How does a binder grip a surface made largely of polar side chains? On this helix-turn-helix protein from Clostridiaceae, the site mixes asparagines, glutamines and basic residues with a tyrosine and a tryptophan. Covering such groups displaces water, whose hydrogen bonds must be compensated. All structures and binding effects described here are computed, and none has been measured.

Target sequence: MVLVANTNEFNKLKKELGLNYSQLAQKIGVSRTQLWRVLNQQCVPGEQFITGFKIAFPNCEFEKFFLLQTLQQSDTQSTA

Starting nanobody (VHH): QVQLVESGGALVQPGGSLRLSCAASGFTFITHNDSWYRQAPGKEREWVAAIDPDGDETSYEDSVKGRFTISRDDARNTVYLQMNSLKPEDTAVYYCARLTTEGKRVTRYWGQGTQVTVSS

The two are predicted to dock like this:
Amino acid sequence: MVLVANTNEFNKLKKELGLNYSQLAQKIGVSRTQLWRVLNQQCVPGEQFITGFKIAFPNCEFEKFFLLQTLQQSDTQSTA
Amino acid sequence: QVQLVESGGALVQPGGSLRLSCAASGFTFITHNDSWYRQAPGKEREWVAAIDPDGDETSYEDSVKGRFTISRDDARNTVYLQMNSLKPEDTAVYYCARLTTEGKRVTRYWGQGTQVTVSS
Repeated sequence: MVLVANTNEFNKLKKELGLNYSQLAQKIGVSRTQLWRVLNQQCVPGEQFITGFKIAFPNCEFEKFFLLQTLQQSDTQSTA
Repeated sequence: QVQLVESGGALVQPGGSLRLSCAASGFTFITHNDSWYRQAPGKEREWVAAIDPDGDETSYEDSVKGRFTISRDDARNTVYLQMNSLKPEDTAVYYCARLTTEGKRVTRYWGQGTQVTVSS
């Protein structure tokens, strides 16, 4: 099992705060590229990302933004 | 049921252009990231471009930056990839993908793919 970012909740937070990805990354203390990779499930959030999020957003519920799940299966449904 | 359907793949000459479309249906979530991936023969599927739910933020793999443009038409529930200045190394099956959360599980949905071939 791995800890993954809840992409929908991060997108809602960004929108509610009126931020773009660069500004959100700056608040968390990571690069825009690292934020993008975490939110698009190209890597798992590391200690810098998690610690930075907790410092930047101390009132956000951790369990809404970080989900514990089994390794992602890429295709859950055929489109054709 | 959810569905993603790609179209627009073709055979083109180097330097040419193509526009790929991805029609989405059956999704109930409005906060999702859409992406294009591609897979060349004998290689792993790789990320190409992505767009956020509002259409305000885009990101590109370095090798396509400046040549490819991702966009979204919310009225048609369709995601596009405009590909300009095509090179033989862009030859691949291109896949549309949508990343969303259902309950406590992050899920990526894929289309069937559309073949792009760049050859003289």

Numbering is sequential along each chain, with no antibody scheme. Edits are always in the binder, and each variant is compared with the parent, the best design so far.

## Variant 1: positions 30 and 108

Ile30→Asp in CDR1 and Arg108→Asn in CDR3 give a better predicted binder. Position 30 has no stable target contact before or after. Arg108 hydrogen-bonds to the backbone of target Asn40, whereas Asn108 only grazes target Thr76. These contacts do not explain the gain. Both edits are kept.

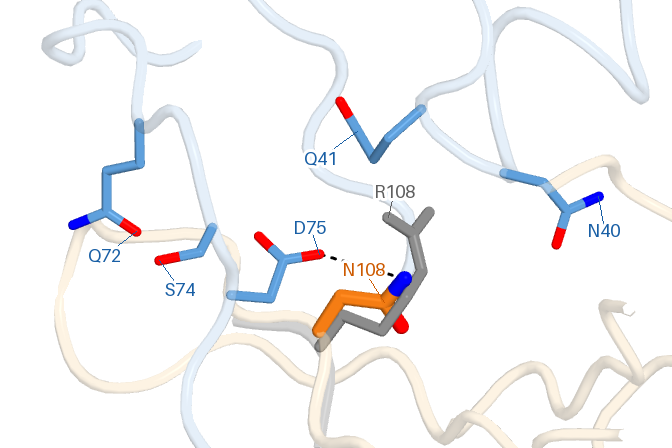
Arg108→Asn near target Asn40 and Asp75, with the old side chain gray, the new one orange and target residues blue. The close-ups each come from a single predicted structure, whose polar contacts are dashed; a bond that most other predictions lack is treated as absent in the text.

## Variant 2: positions 101 and 108

Thr101→Val with Asn108→Arg, both in CDR3, is far inferior by the score. Valine lacks the hydroxyl that lets Thr101 hydrogen-bond to target Asn6, and arginine restores a long, charged side chain. The variant cannot be placed reliably on the target, leaving the cause uncertain. The parent stays.

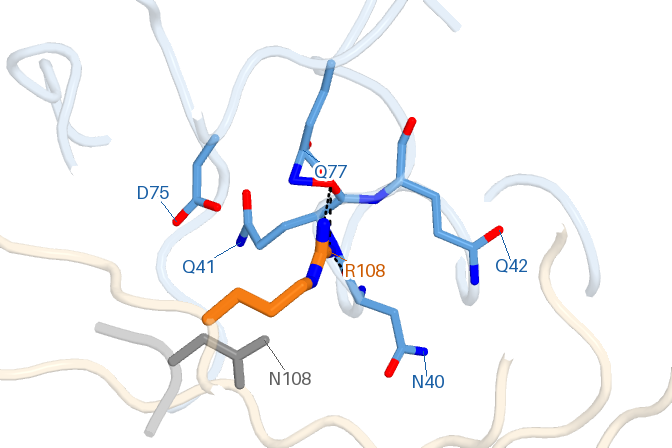
Asn108→Arg near target Asn40, Gln41 and Asp75.

## Variant 3: positions 101 and 106

Thr101→Val with Val106→Ile is expected to hurt. Val101 rests against target Asn8 but loses the hydrogen bond to Asn6. Ile106 keeps target Gln41 and reaches Leu67, but loses the backbone hydrogen bond to Gln69. Extra packing and new contacts elsewhere apparently fail to repay these losses, and neither edit is kept.

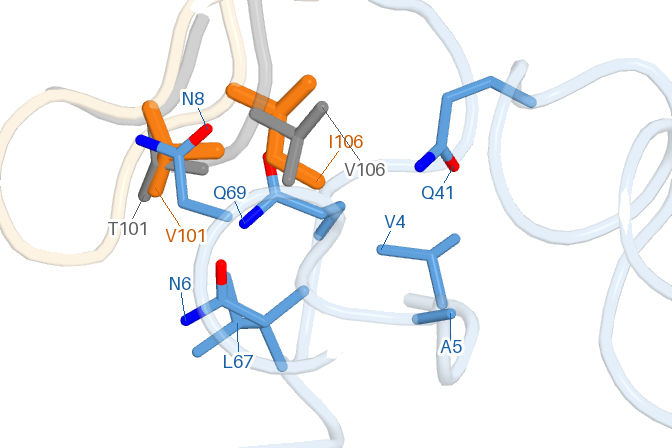
Val106→Ile and Thr101→Val among target Asn6, Asn8, Gln41, Leu67 and Gln69.

## Variant 4: positions 51 and 108

For Ile51→Phe in CDR2 with Asn108→Leu, the predicted effect is strongly negative. The original residues only brush target Trp36 and Thr76, respectively, and the variant has no dependable bound model. Position 51 usually faces the nanobody core, so phenylalanine might distort the loop. The parent stays.

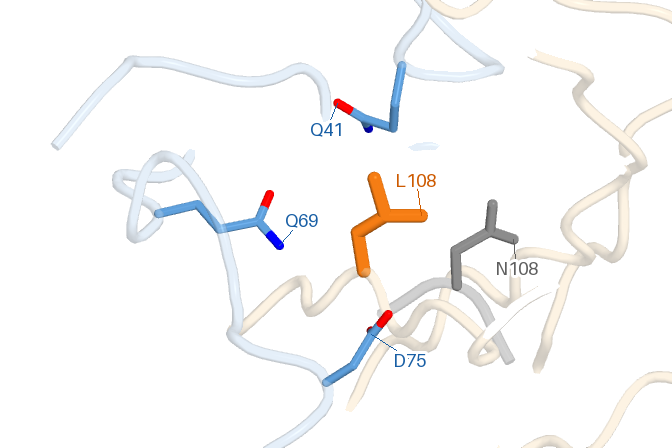
Asn108→Leu near target Gln41, Gln69 and Asp75.

## Variant 5: positions 50 and 106

With Ala50→Phe and Val106→His, the nanobody is predicted to bind much more weakly. In the parent, Ala50 of CDR2 lies against target Trp36 and Val106 against target Gln41. Rings may crowd these spots, but no trustworthy complex emerges to confirm it. Both edits are dropped.

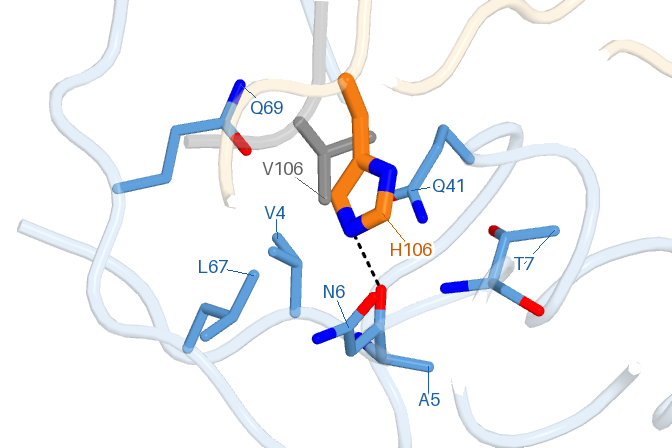
Val106→His near target Gln41, Leu67 and Gln69.

## Variant 6: positions 57 and 104

Glu57→Asp in CDR2 with Lys104→Arg in CDR3 is superior by the score. The shorter acid keeps its salt bridge to target Arg32 and adds one to Lys14. Where Lys104 hardly meets the target, Arg104 contacts target Leu67 and hydrogen-bonds to the Glu63 backbone. Either edit could be responsible, and both enter the parent.

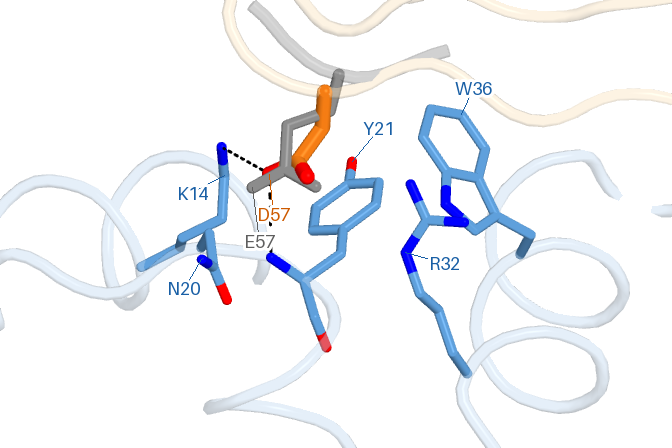
Glu57→Asp among target Lys14, Tyr21, Arg32 and Trp36.

## Variant 7: position 59

Ser59→Pro in CDR2 leaves predicted binding about unchanged. Packing shifts from target Trp36 to Tyr21 and Arg32, while binder Thr58 loses its backbone hydrogen bond to target Arg32. Gains and losses seem to cancel, and serine stays.

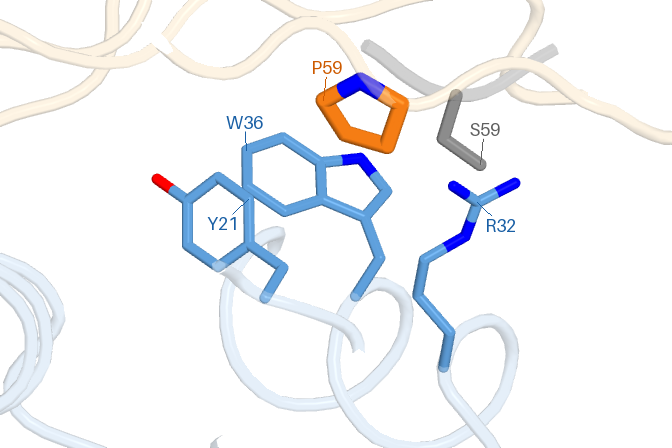
Ser59→Pro beside target Tyr21, Arg32 and Trp36.

## Variant 8: position 32

His32→Gly in CDR1 is expected to help. Histidine only skims target Asn8, whereas glycine hydrogen-bonds to it through the binder backbone. Removing the side chain plausibly lets the main chain turn toward this amide. The edit is carried forward.

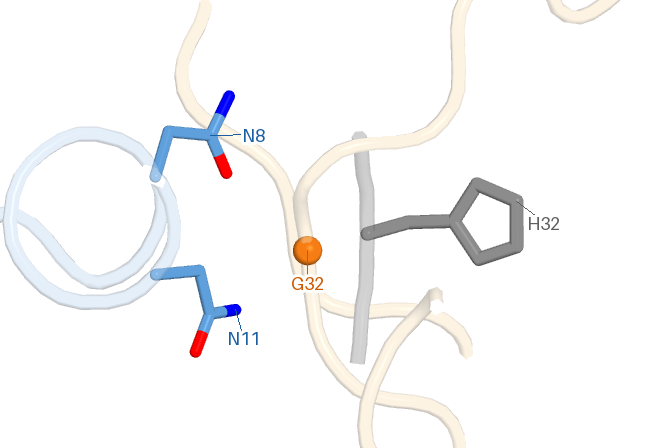
His32→Gly beside target Asn8 and Asn11.

## Variant 9: positions 52 and 57

Asp52→Gly and Asp57→Ser make a far poorer predicted binder. Both CDR2 aspartates form salt bridges with target Lys14 in the parent. Removing them together probably undermines this charged anchor, although the variant's placement is too uncertain to inspect. The parent stays.

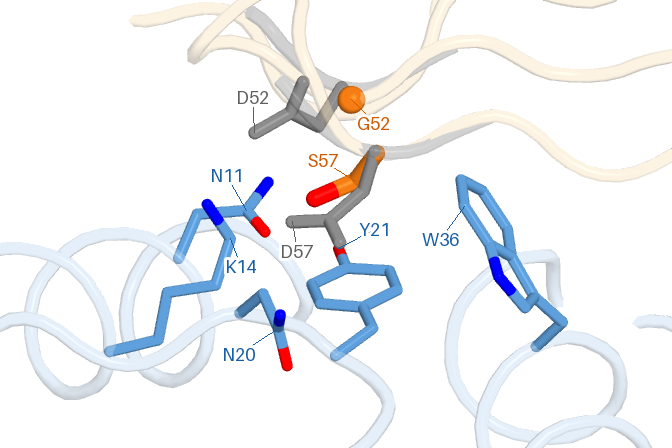
Asp57→Ser and Asp52→Gly near target Lys14, Tyr21 and Trp36, with the variant overlaid on the parent's pose.

## Variant 10: positions 57 and 107

The predicted effect of Asp57→Asn with Thr107→Ala is negative. Neutral Asn57 still contacts target Tyr21 and Trp36 but cannot form the salt bridge to Lys14, though binder Asp54 gains one. In CDR3, Ala107 gives up most of threonine's contact with target Thr76. Either loss may matter, and neither edit is kept.

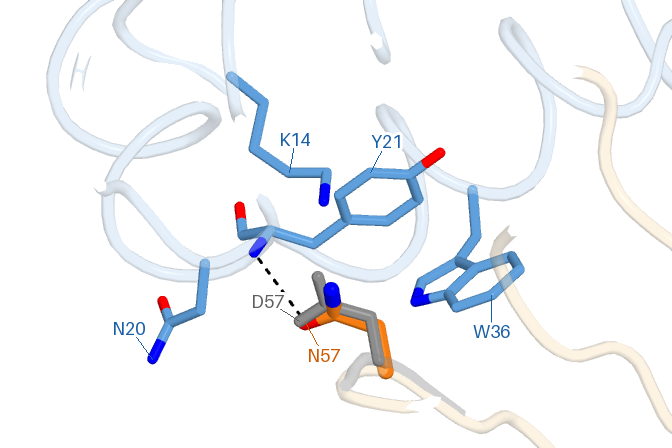
Asp57→Asn near target Lys14, Tyr21 and Trp36.

## Variant 11: positions 57 and 101

Asp57→Tyr with Thr101→Glu is inferior by the score. Tyr57 gives up the salt bridge to target Lys14 and lies against Tyr21, Arg32 and Trp36. Glu101 still hydrogen-bonds to target Asn6 but brings its negative charge close to Glu9. Repulsion is a plausible cost, though the pairing prevents assigning blame. The parent stays.

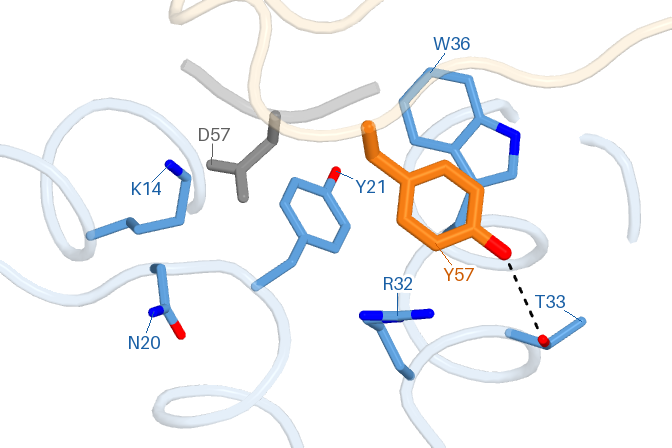
Asp57→Tyr among target Lys14, Tyr21, Arg32 and Trp36.

## Variant 12: position 101

Thr101→Tyr alone is expected to hurt badly. Tyrosine keeps contact with target Asn6 and Asn8, reaches Thr7 and Leu67, and makes new hydrogen bonds. However, the bond to target Asn6 disappears, and binder Arg105 and Val106 lose contacts. The ring may displace CDR3, so touching more residues need not help. Threonine stays.

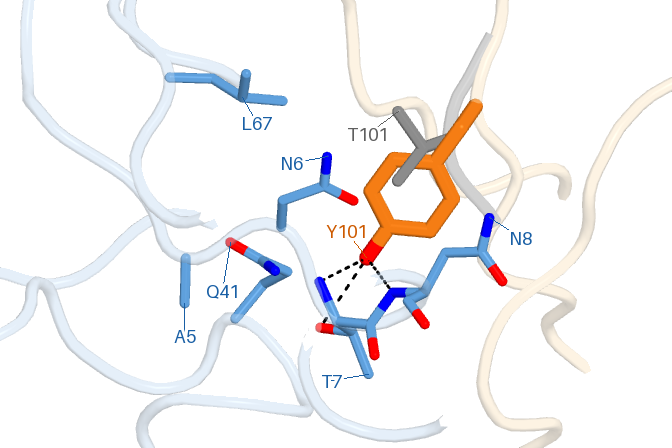
Thr101→Tyr near target Asn6, Thr7, Asn8 and Leu67.

## Variant 13: positions 57 and 104

With Asp57→Tyr and Arg104→Gly, the nanobody is predicted to bind more tightly. Tyr57 again forgoes target Lys14 for Tyr21, Arg32 and Trp36, whose flat groups suit an aromatic ring. Gly104 loses the hydrogen bond to the target Glu63 backbone but may relax CDR3. Binder Asp30 and Thr31 gain hydrogen bonds to target Asn8 as binder Gly32 loses its own. Credit belongs to the pair, which is carried forward.

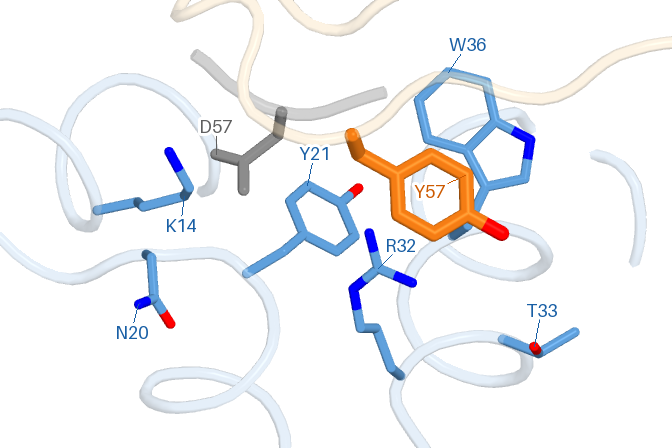
Asp57→Tyr beside target Tyr21, Arg32 and Trp36.

## Variant 14: position 101

On the new parent, Thr101→Tyr is far inferior by the score. Here Thr101 hydrogen-bonds to the side chains of target Asn6 and Asn8 and the backbone of Thr7 and Asn8. Tyrosine retains much of the packing, but of these bonds only the one from its own backbone to Asn8 survives. Its hydroxyl probably reaches too far to substitute, and the edit is dropped.

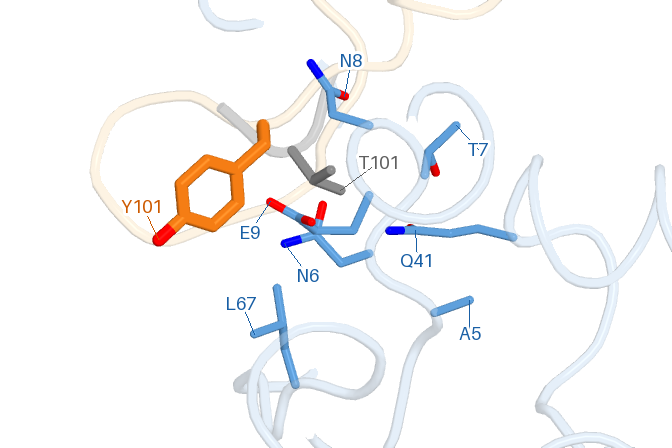
Thr101→Tyr alongside target Asn6, Thr7, Asn8 and Glu9.

## Variant 15: positions 57 and 101

Tyr57→Asp with Thr101→Val yields a poorer predicted binder. Asp57 recovers the salt bridge to target Lys14, while Val101 touches target Asn6 and Asn8 without hydrogen bonding. Valine has nearly threonine's shape, which suggests that the hydroxyl matters, although losing Tyr57 may contribute. The parent stays.

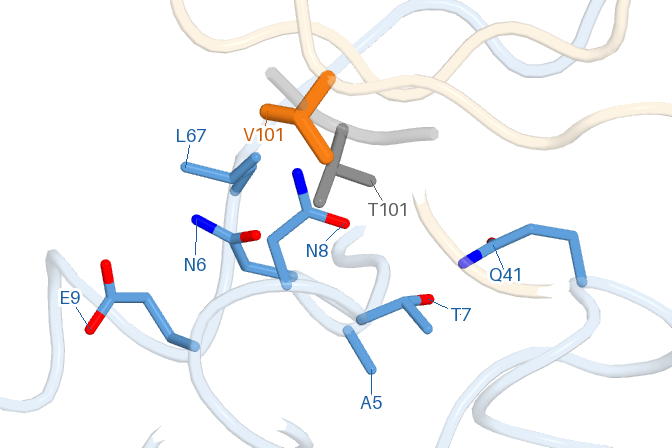
Thr101→Val near target Asn6, Thr7 and Asn8.

## Variant 16: positions 54 and 99

Asp54→Tyr with Leu99→Tyr has a large negative predicted effect. Tyr54 exchanges a salt bridge to target Lys14 for packing against Asn11 and Lys15. In CDR3, Tyr99 keeps leucine's contacts with target Thr7 and Gln41 and adds Asn40. Lost charge or added bulk could explain the result, and both edits are discarded.

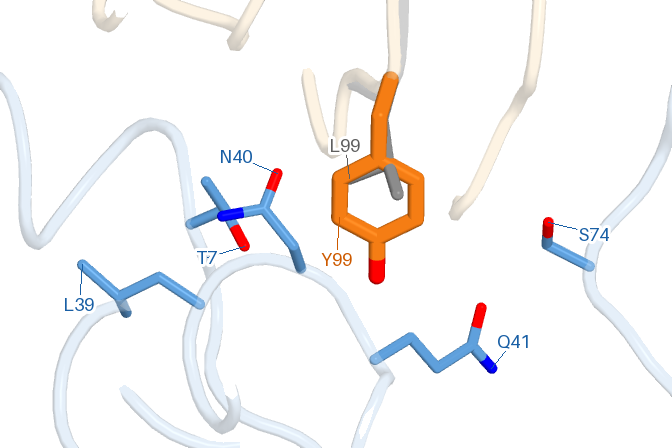
Leu99→Tyr among target Thr7, Asn40 and Gln41.

## Variant 17: positions 57 and 101

Together, Tyr57→Trp and Thr101→Tyr are expected to hurt greatly. Trp57 meets the same target residues as tyrosine, while Tyr101 loses threonine's hydrogen bonds. Variant 14 suggests that the edit at 101 suffices for the drop, so tryptophan's own effect remains unknown. The parent stays.

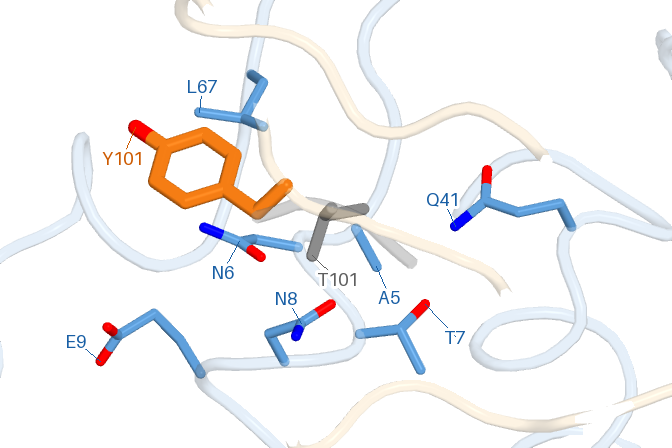
Thr101→Tyr beside target Asn6, Asn8 and Leu67.

## Variant 18: positions 52 and 99

Asp52→Trp and Leu99→Tyr produce a much poorer predicted binder. Trp52 spreads over target Asn11, Tyr21, Trp36 and Leu39 but sacrifices the salt bridge to Lys14. Tyr99 again adds target Asn40. Broader packing seems a poor trade for charge pairing here, though Tyr99 could also be responsible. Neither edit is kept.

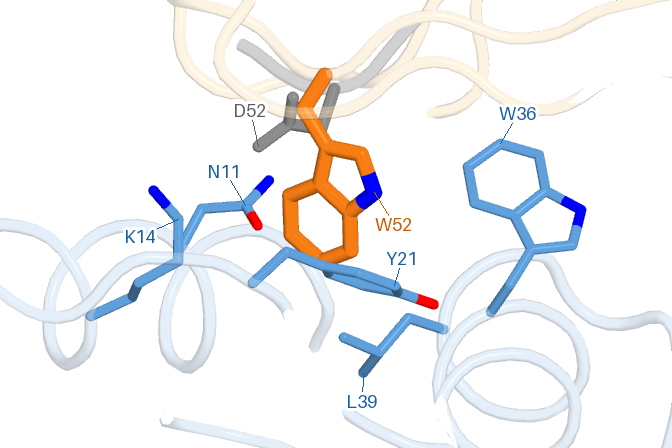
Asp52→Trp among target Asn11, Lys14, Tyr21, Trp36 and Leu39.

## Variant 19: positions 31 and 52

With Thr31→Ser and Asp52→Gly, the nanobody is predicted to bind more weakly. Ser31 loses the hydrogen bonds to target Asn8 and Asn11 despite retaining a hydroxyl, perhaps because threonine's branching steadies CDR1. Gly52 loses target Lys14 and Tyr21 and merely grazes Trp36. Both losses may contribute, and the parent stays.

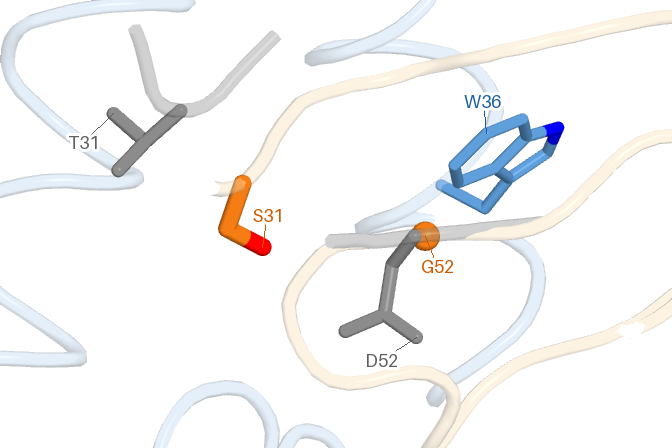
Thr31→Ser and Asp52→Gly with target Trp36, the parent overlaid on the variant's pose.

## The final design and the target's preferences

Variant 13 is the best design, far superior to the start by the score, with a confidently predicted interface. It carries Ile30→Asp, His32→Gly, Glu57→Tyr, Lys104→Gly and Arg108→Asn.

Final sequence: QVQLVESGGALVQPGGSLRLSCAASGFTFDTGNDSWYRQAPGKEREWVAAIDPDGDYTSYEDSVKGRFTISRDDARNTVYLQMNSLKPEDTAVYYCARLTTEGGRVTNYWGQGTQVTVSS

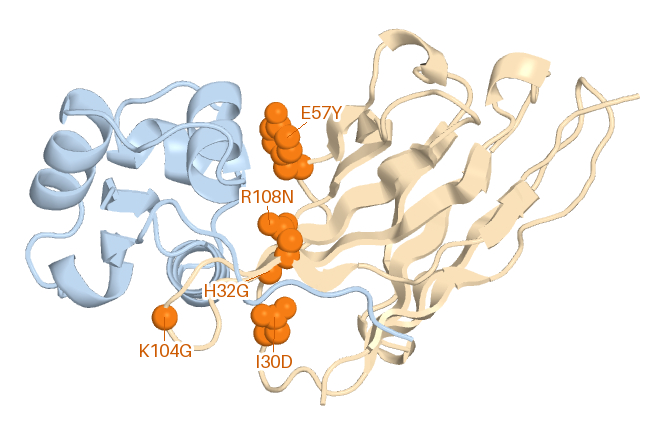
The final complex, with the target pale blue, the binder pale orange and side chains that differ from the start as orange spheres.

The predictions favor an acidic CDR2, with binder Asp52, Asp54 and Asp56 around target Lys14. Nearby, they favor a small Ala50 against target Trp36 and, at least alongside Gly104, an aromatic Tyr57 against target Tyr21, Arg32 and Trp36.

Along target Asn6 to Asn11, they favor compact hydrogen-bonding residues: above all binder Thr101, supported by Asp30, Thr31, Asn33 and Thr100, with glycine at 32. Binder Leu99 and Val106 supply modest aliphatic packing against target Gln41.

The clearest thing to avoid is tyrosine at 101. Paired edits also argue against valine or glutamate there, removing the acids at 52 and 54, and enlarging 50, 99 or 106. On this surface, the predictions generally favor well-placed polar groups over extra bulk.